# DUF1844 domain-containing protein: nanobody mutant series

Target, DUF1844 domain-containing protein from *Desulfurella* (possibly one domain of it): MTFEEFILSVAGGAYVQLGIVEDPFDNTKKIDLDMAKASIELLEMLKEKTKNNLTKDEQDLIDSIIYDLNEKYNEKQNKQVRQ

Starting nanobody (VHH): QVQLVESGGGPVEAGGSLRLSCAASGRTSDIDNMAWFRQAPGKEREFLSVLFIIINHISIADSVKGRFTMSRDPAKITVYLQMNGLKPEDTAVYYCAASEGAGFVRYSRESYYSDWGQGTQVTVSS

A model of the two together, with the target as the first chain:
């Protein structure tokens, strides 16, 4: 398992928890913002622990994923608050 | 209900180059990933590369890394496969594929992709 494969696996879980992609086991879109935030925090911790040990491509990947997940998280959080 | 159309195949001499295109139409806003596969006669489909649209990231199979590159046209739902240093063993039907709502795991498997083009023939002569 490469770093790319691992990061994409964690991100995939977060996208499911944000309701952006279907749960692969029951084909539903369910939002669990607490679990999504935990997945984002895991990626942020991995970024810090691997600081100065990533290739440029690996660094760009994890930065892009964290950025996009945070944007999607904020969007979903705003929609729930509107209710 | 995405339609994918590949183009740019044809005959080419060994050592030559080709650029394949795949245009997507229909419900393209639902596409999360676009990929290139190939199938040589008597072989299973082989994963070549994928674009993860959400994060604008391209992963390329080790077997073609350094010779093939994938790119996209951000103004259109179109991806390209630039193939350099072509060899006779690159002779195959090249397919464009797309997936919707899928995660980022198992992206090298055929079953990950819900939509496929008809394919374009690439024939590399010695």
């Amino acid at each position: 398992m490469t770093f790319e494969e691992f990061i994409l696996s964690v991100a995939g879980g977060a996208y499911v928890q944000l309701g952006i992609v279907e749960d692969p086991f029951d084909n539903t879109k369910k939002i669990d913002l607490d679990m999504a935030k935990a997945s984002i925090e895991l990626l942020e911790m991995l970024k810090e622990k691997t600081k100065n040990n990533l290739t440029k491509d690996e660094q760009d990947l994890i930065d892009s994923i964290i950025y996009d997940l945070n944007e999607k998280y904020n969007e979903k959080q705003n929609k729930q608050v509107r209710q | 209900q995405v339609q994918l159309v590949e183009s740019g195949g044809g005959p080419v001499e060994a050592g030559g180059s080709l650029r394949l295109s795949c245009a997507a139409s229909g419900r393209t806003s639902d596409i999360d990933n676009m990929a290139w596969f190939r199938q040589a006669p008597g072989k299973e489909r082989e994963f070549l590369s994928v674009l993860f649209i959400i994060i604008n990231h391209i992963s390329i199979a080790d077997s073609v890394k350094g010779r093939f590159t994938m790119s996209r046209d951000p103004a259109k739902i179109t991806v390209y496969l630039q193939m350099n240093g072509l060899k006779p063993e690159d002779t195959a039907v090249y397919y464009c594929a797309a997936s919707e709502g899928a995660g980022f795991v198992r992206y090298s498997r055929e079953s990950y992709y819900s939509d496929w083009g008809q394919g374009t023939q690439v024939t590399v002569s010695s």

Both chains are numbered sequentially from the first residue shown. The site covered here is on the target and combines helix and loop surface. Its helical residues are E4, E5, L8, S9, A11, G12, G13, Y15, V16, L61, I65 and D68, and its loop residues are I20, V21, E22 and P24. Nonpolar and small residues therefore sit beside several acidic ones, E4, E5, E22 and D68. That gives a binder greasy surface to cover and negative charge to answer.

Structures and binding outcomes on this page were all computed, not measured, and any of them may be mistaken. The starting nanobody had no reliably modelled placement on the target, so its contacts could not be assigned. Each mutant was compared with the baseline, the best design up to that point.

## 1. F52L/G101S

F52 was in CDR2 and G101 in CDR3 of the binder. The first mutation swapped an aromatic ring for a smaller, branched aliphatic chain; the second added a small hydroxyl side chain where there had been none. Neither old residue had a dependable contact with the target.

The double mutant was disfavored by the calculation, and the baseline stayed as it was. The mutant had no trustworthy placement either, so the contacts offer no explanation, and the two mutations cannot be separated.

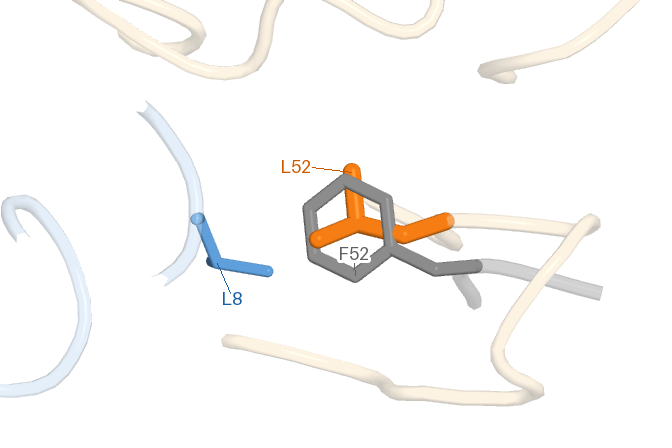
Close-up of F52L, with the old side chain in gray, the new one in orange and target residue L8 in blue. In every panel, a dashed line is a polar contact in that particular model; the text counts only contacts that most of the models share.

## 2. F104V

F104 was in the middle of CDR3. Valine kept the position nonpolar but removed the aromatic ring and much of the bulk. What F104 touched in the baseline was unknown, again for want of a reliable pose.

This mutation was predicted to be damaging, and the baseline was kept. V104 had no dependable contacts to compare. One possible reason is that valine offers less nonpolar surface than phenylalanine, but no modelled contact supports it directly.

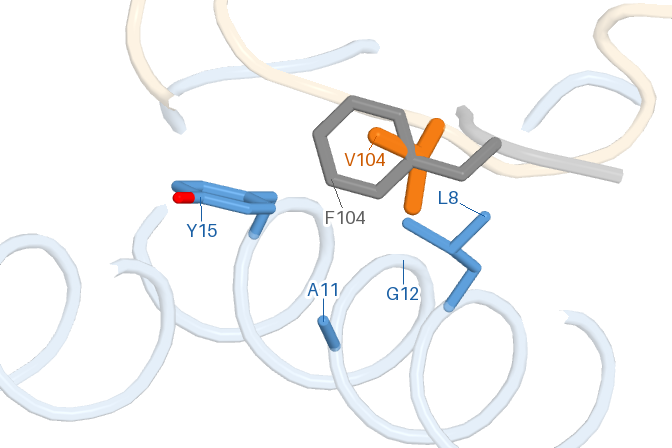
Close-up of F104V with target residues L8, A11, G12 and Y15.

## 3. Y107E

Y107, also in CDR3, was changed from a large aromatic residue with a hydroxyl group to a negatively charged one. Its contacts in the baseline were likewise undefined.

The calculation disfavored the mutant, so Y107 stayed. No dependable pose emerged for E107. The site does contain acidic residues, and an added negative charge may have been unwelcome near them, though this is only an inference.

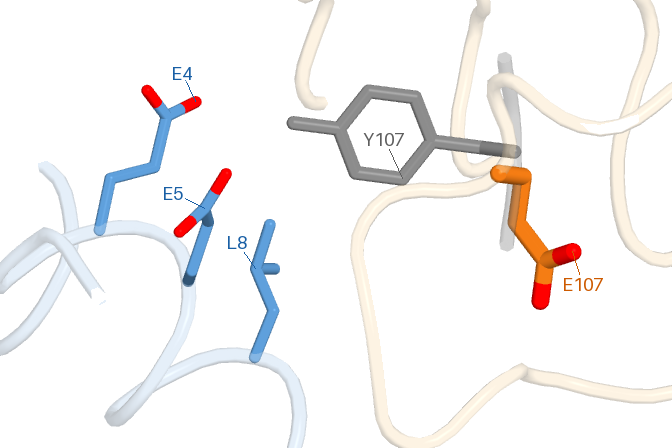
Close-up of Y107E with target residues E4, E5 and L8.

## 4. F104W

This mutation returned to F104, still without a defined contact in the baseline, and replaced it with tryptophan, the largest aromatic side chain.

F104W was predicted to be advantageous and became the new baseline. W104 was now modelled against L8, A11, G12 and Y15 of the target. The likely reason is that its broad aromatic surface suits a patch made of nonpolar, small and aromatic residues.

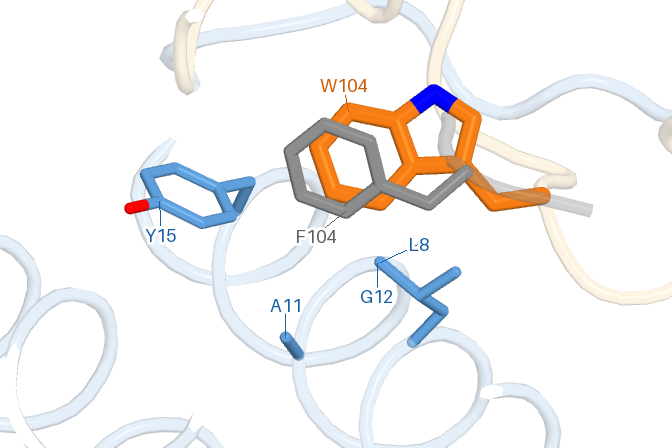
Close-up of F104W with target residues L8, A11, G12 and Y15.

## 5. I55K

I55 was in CDR2, where its aliphatic side chain lay against Y15 and I65 of the target. Lysine put a long, positively charged chain in its place.

The mutation was strongly disfavored by the calculation, and I55 was retained. The model no longer gave a reliable placement. Lysine's charge probably fits poorly where isoleucine had been covering the ring of Y15 and the aliphatic I65.

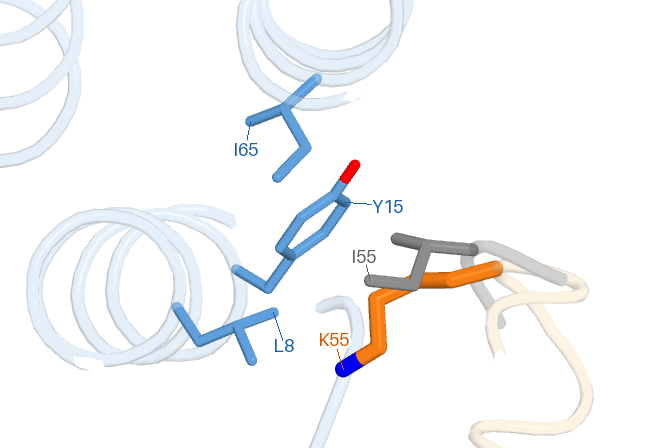
Close-up of I55K, laid onto the earlier design's pose, with target residues L8, Y15 and I65.

## 6. V105G

V105 followed W104 in CDR3 and rested against S9 of the target. Glycine removed its side chain altogether.

V105G was predicted to be highly advantageous, and it was carried forward. G105 made only light contact with E5, L8 and S9. Elsewhere, A102 moved from G12 to P24, I54 lost its contact with V21, and D30 came close to E22, a pairing of two negative charges. The gain may reflect the removal of nonpolar bulk beside the small, polar S9, but the rearrangement around it makes that uncertain.

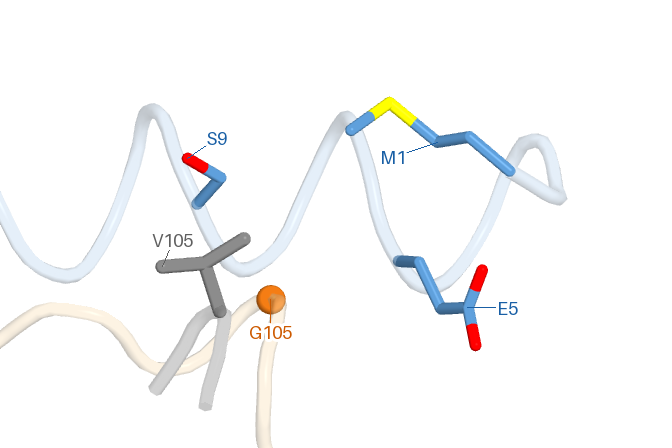
Close-up of V105G with target residues M1, E5 and S9.

## 7. D30L/A102Q

D30, in CDR1, sat near the like-charged E22, while A102, in CDR3, touched P24. The mutations made the first position nonpolar and gave the second a longer, polar side chain.

The pair was disfavored by the calculation, so neither mutation was kept. L30 removed the like-charge pairing but found no steady contact of its own. Q102 touched V16 as well as P24. Its polar end may suit those nonpolar neighbors poorly, although the effect of D30L cannot be separated from it.

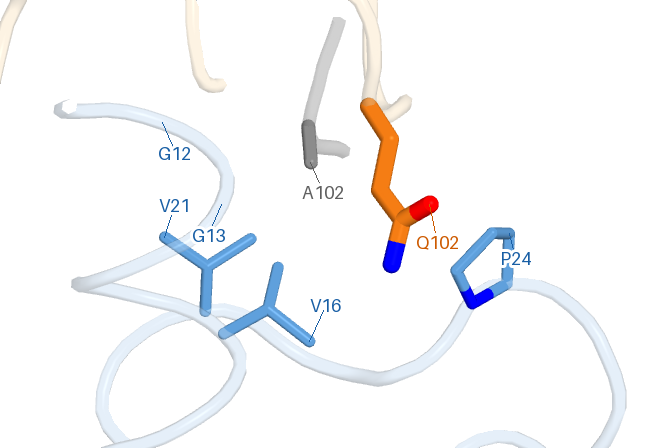
Close-up of A102Q with target residues G12, G13, V16, V21 and P24.

## 8. A102P/R106K

A102 still touched P24 in the baseline, and R106, also in CDR3, had no steady contact with the target. Proline added nonpolar surface and rigidity at 102; lysine preserved the positive charge at 106.

The calculation favored this mutant, which became the baseline. P102 now met both V16 and P24, K106 still had no steady contact, and Y107 gained one with E4. A plausible reason is that proline covers the nonpolar V16 and P24 without adding a polar group, but the two mutations were not tested apart.

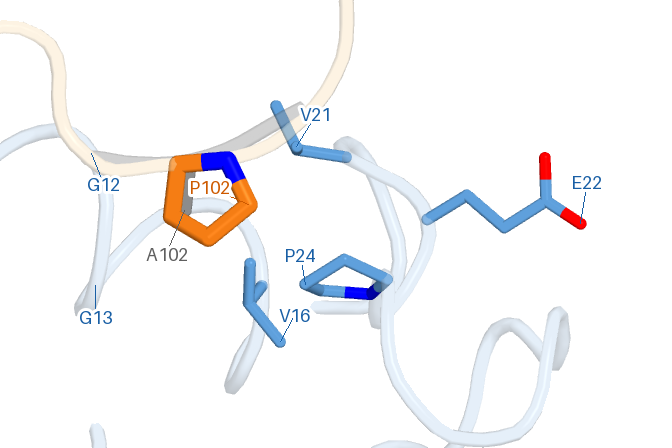
Close-up of A102P with target residues G12, G13, V16, V21, E22 and P24.

## 9. F52L/H57Y

Both positions were in CDR2. F52 lay against L8, while H57 hydrogen-bonded to E4 and rested on L61. F52L made the first side chain aliphatic, and H57Y made the second a larger aromatic one.

The double mutant was predicted to be severely damaging, and the baseline was unchanged. Yet L52 still reached L8, and Y57 kept the hydrogen bond to E4 while touching E4, L8 and L61. P102 also gained G12 and V21. Against that, D32 lost V21 and I54 lost Y15; D30 was no longer close to E22. The local contacts do not account for so large a drop, nor do they show which mutation was responsible.

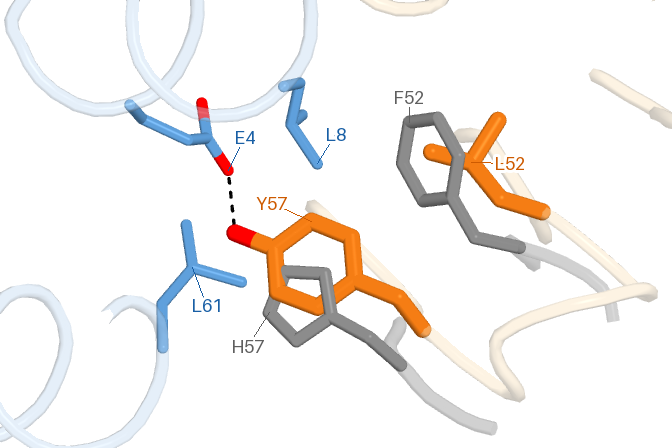
Close-up of H57Y and F52L with target residues E4, L8 and L61.

## 10. H57S

H57 was tested again, this time alone. In the baseline it still paired a hydrogen bond to E4 with contact against L61. Serine was polar too, but far smaller.

H57S was strongly disfavored by the calculation, and H57 stayed. The mutant lost its reliable placement. Serine probably has too little side chain to replace histidine's contact with L61.

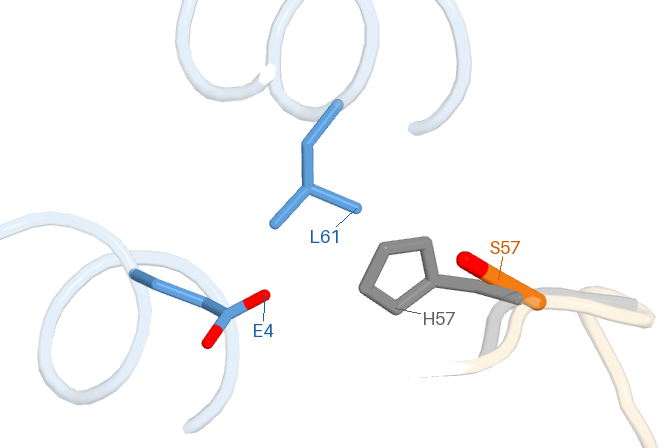
Close-up of H57S, laid onto the earlier design's pose, with target residues E4 and L61.

## 11. I55L/G105K

I55 covered Y15 and I65, and G105 lightly met E5, L8 and S9. Leucine changed the branching of the first side chain, while lysine put a long, charged chain where there had been none.

The calculation ranked this mutant far below the baseline, which was kept. Neither new residue had a dependable contact, because the placement itself was lost. The bulk of K105 is one possible cause, but I55L could have contributed.

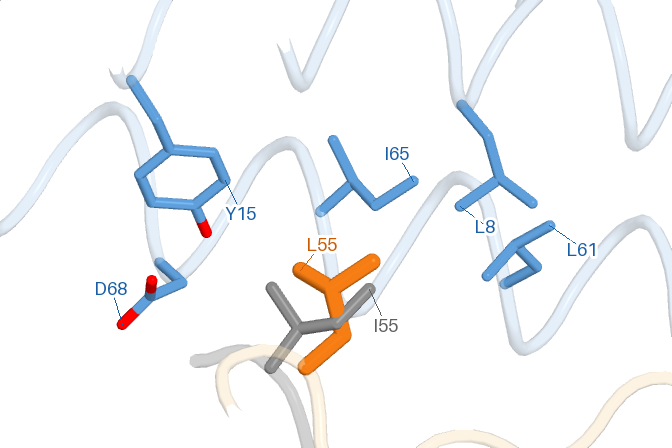
Close-up of I55L with target residues L8, Y15, L61, I65 and D68.

## 12. S59E

S59, at the far end of CDR2, hydrogen-bonded to E4. Glutamate replaced its small, neutral hydroxyl side chain with a longer, negatively charged one.

This mutation was predicted to be severely damaging, and S59 was retained. No reliable pose remained. Repulsion between the new negative charge and E4 is the likely reason.

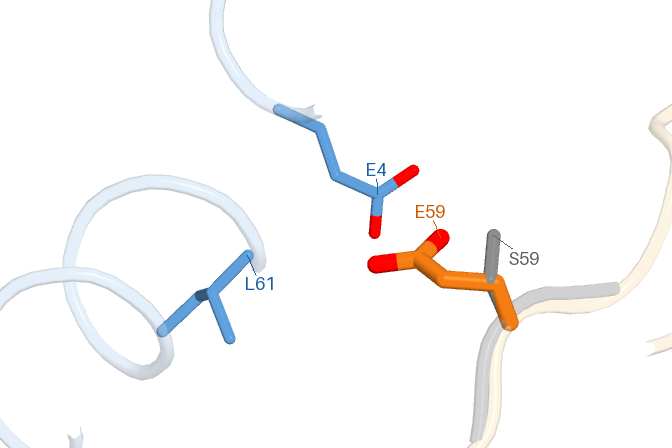
Close-up of S59E, laid onto the earlier design's pose, with target residues E4 and L61.

## 13. E100N/S108R

Both positions were in CDR3. E100 sat close to the like-charged E22, and S108 only brushed E5. Asparagine removed a negative charge; arginine introduced a positive one.

The mutant was predicted to be advantageous and became the new baseline. N100 made slight contact with E22, R108 formed a salt bridge with E5, and H57 gained contact with L8. Both charge changes suit an acidic surface, which probably explains the gain, though its division between them is unknown.

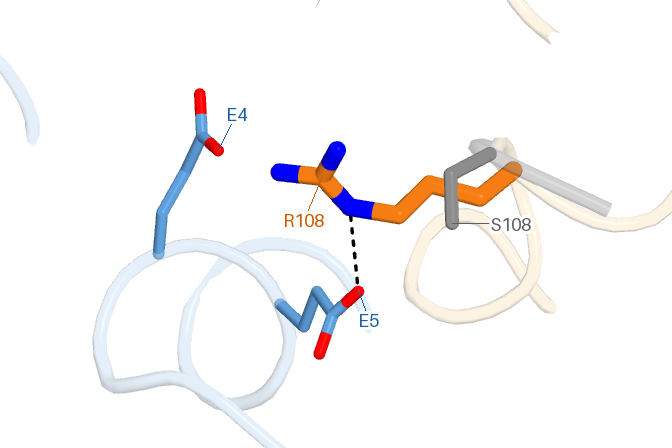
Close-up of S108R with target residues E4 and E5.

## 14. F52L/I55V

F52 still rested on L8, and I55 on Y15 and I65. Both mutations kept the side chains nonpolar but made them smaller.

The pair was disfavored by the calculation, leaving the baseline in place. L52 held on to L8, but V55 touched only Y15. D32 also lost V21, and H57 lost L8. Valine's shorter side chain may explain the missing I65 contact, while the share due to F52L remains unclear.

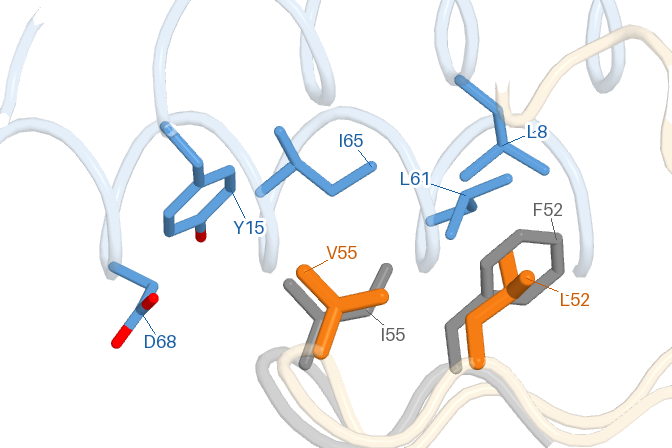
Close-up of I55V and F52L with target residues L8, Y15, L61, I65 and D68.

## 15. I54F/N100H

I54, in CDR2, lay against Y15 and I20, while N100 lightly met E22. Phenylalanine brought a larger aromatic group to the first position, and histidine a ring to the second.

The calculation strongly disfavored the mutant, and neither mutation was carried forward. F54 kept Y15 and I20 and added V21, H100 still had only slight contact with E22, and the backbone of G105 gained a hydrogen bond to S9. The one listed loss was H57 against L8. These contacts do not explain the size of the drop.

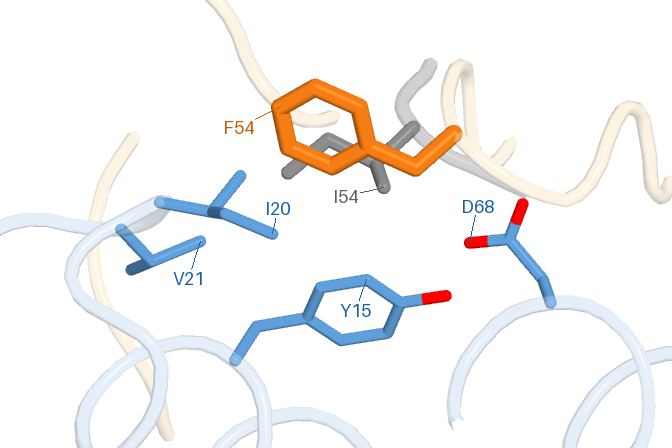
Close-up of I54F with target residues Y15, I20, V21 and D68.

## 16. G105T/R108Y

G105 lightly met E5, L8 and S9, and R108 held its salt bridge with E5. Threonine restored a side chain at 105, and tyrosine replaced the positive charge at 108 with a neutral aromatic group.

The double mutant was predicted to be severely damaging, so the baseline stood. T105 lay against S9, but Y108 only skimmed E5. P102 gained G12 and V21, while D32 lost V21 and H57 lost L8; D30 was no longer near E22. Loss of the salt bridge is a likely contributor, though G105T may have mattered as well.

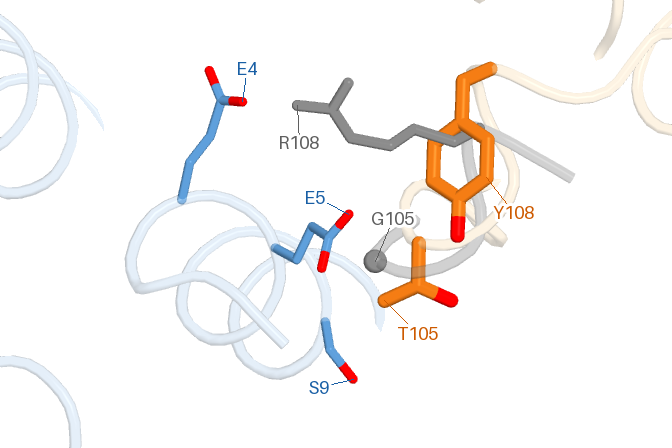
Close-up of G105T and R108Y with target residues E4, E5 and S9.

## The best design

The best design was the E100N/S108R mutant, which also carried F104W, V105G, A102P and R106K. It was predicted to be far better than the starting nanobody, with a confidently modelled interface.

Best nanobody: QVQLVESGGGPVEAGGSLRLSCAASGRTSDIDNMAWFRQAPGKEREFLSVLFIIINHISIADSVKGRFTMSRDPAKITVYLQMNGLKPEDTAVYYCAASNGPGWGKYRRESYYSDWGQGTQVTVSS

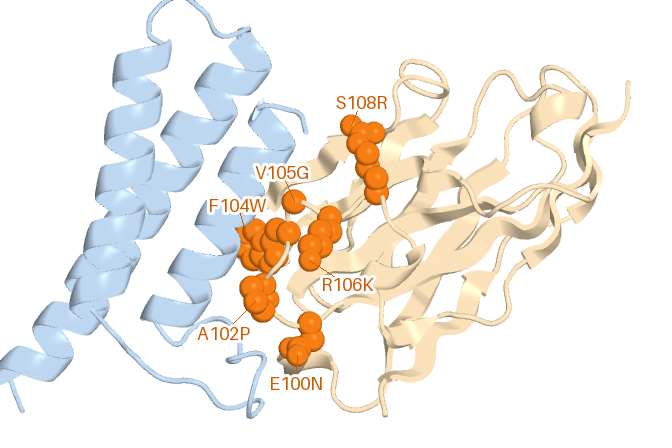
The whole final complex, with the target in pale blue, the binder in pale orange and the side chains that differ from the start as orange spheres.

## What this target wants from a binder

The predictions favored a nonpolar core edged with groups that answer acidic residues. At 104, a large aromatic side chain was preferred: tryptophan covered L8, A11, G12 and Y15 and improved on phenylalanine, while valine did worse. At 55, isoleucine against Y15 and I65 was the best choice tried. Lysine failed alone, and leucine and valine failed only in company. F52 on L8 and I54 on Y15 and I20 also appear worth keeping, although their replacements were never tested alone. Proline at 102 suited V16 and P24, with the caveat that it arrived together with R106K.

Around E4, the predictions favored H57 and S59, which both hydrogen-bonded to it. H57 also covered L8 and L61. Serine at 57 and glutamate at 59 were each strongly disfavored alone. Y107 also hydrogen-bonded to E4 in the final model and touched E5 and L8; glutamate there was disfavored. Near E5, arginine at 108 supplied a salt bridge, and a neutral residue at 100 avoided a like charge beside E22, but those two changes were tested only together.

Position 105 favored glycine: removing valine alone brought a large predicted gain, and the mutants with lysine or threonine there fell far behind, each alongside a second mutation. The predictions advise against new negative charge near E4, a lysine at 55 and a side chain at 105. They also caution against counting contacts, since I54F/N100H gained some and still ranked far lower. D30 remained near the like-charged E22 in the best design, an unresolved weakness, as its only replacement, leucine, was tested together with A102Q.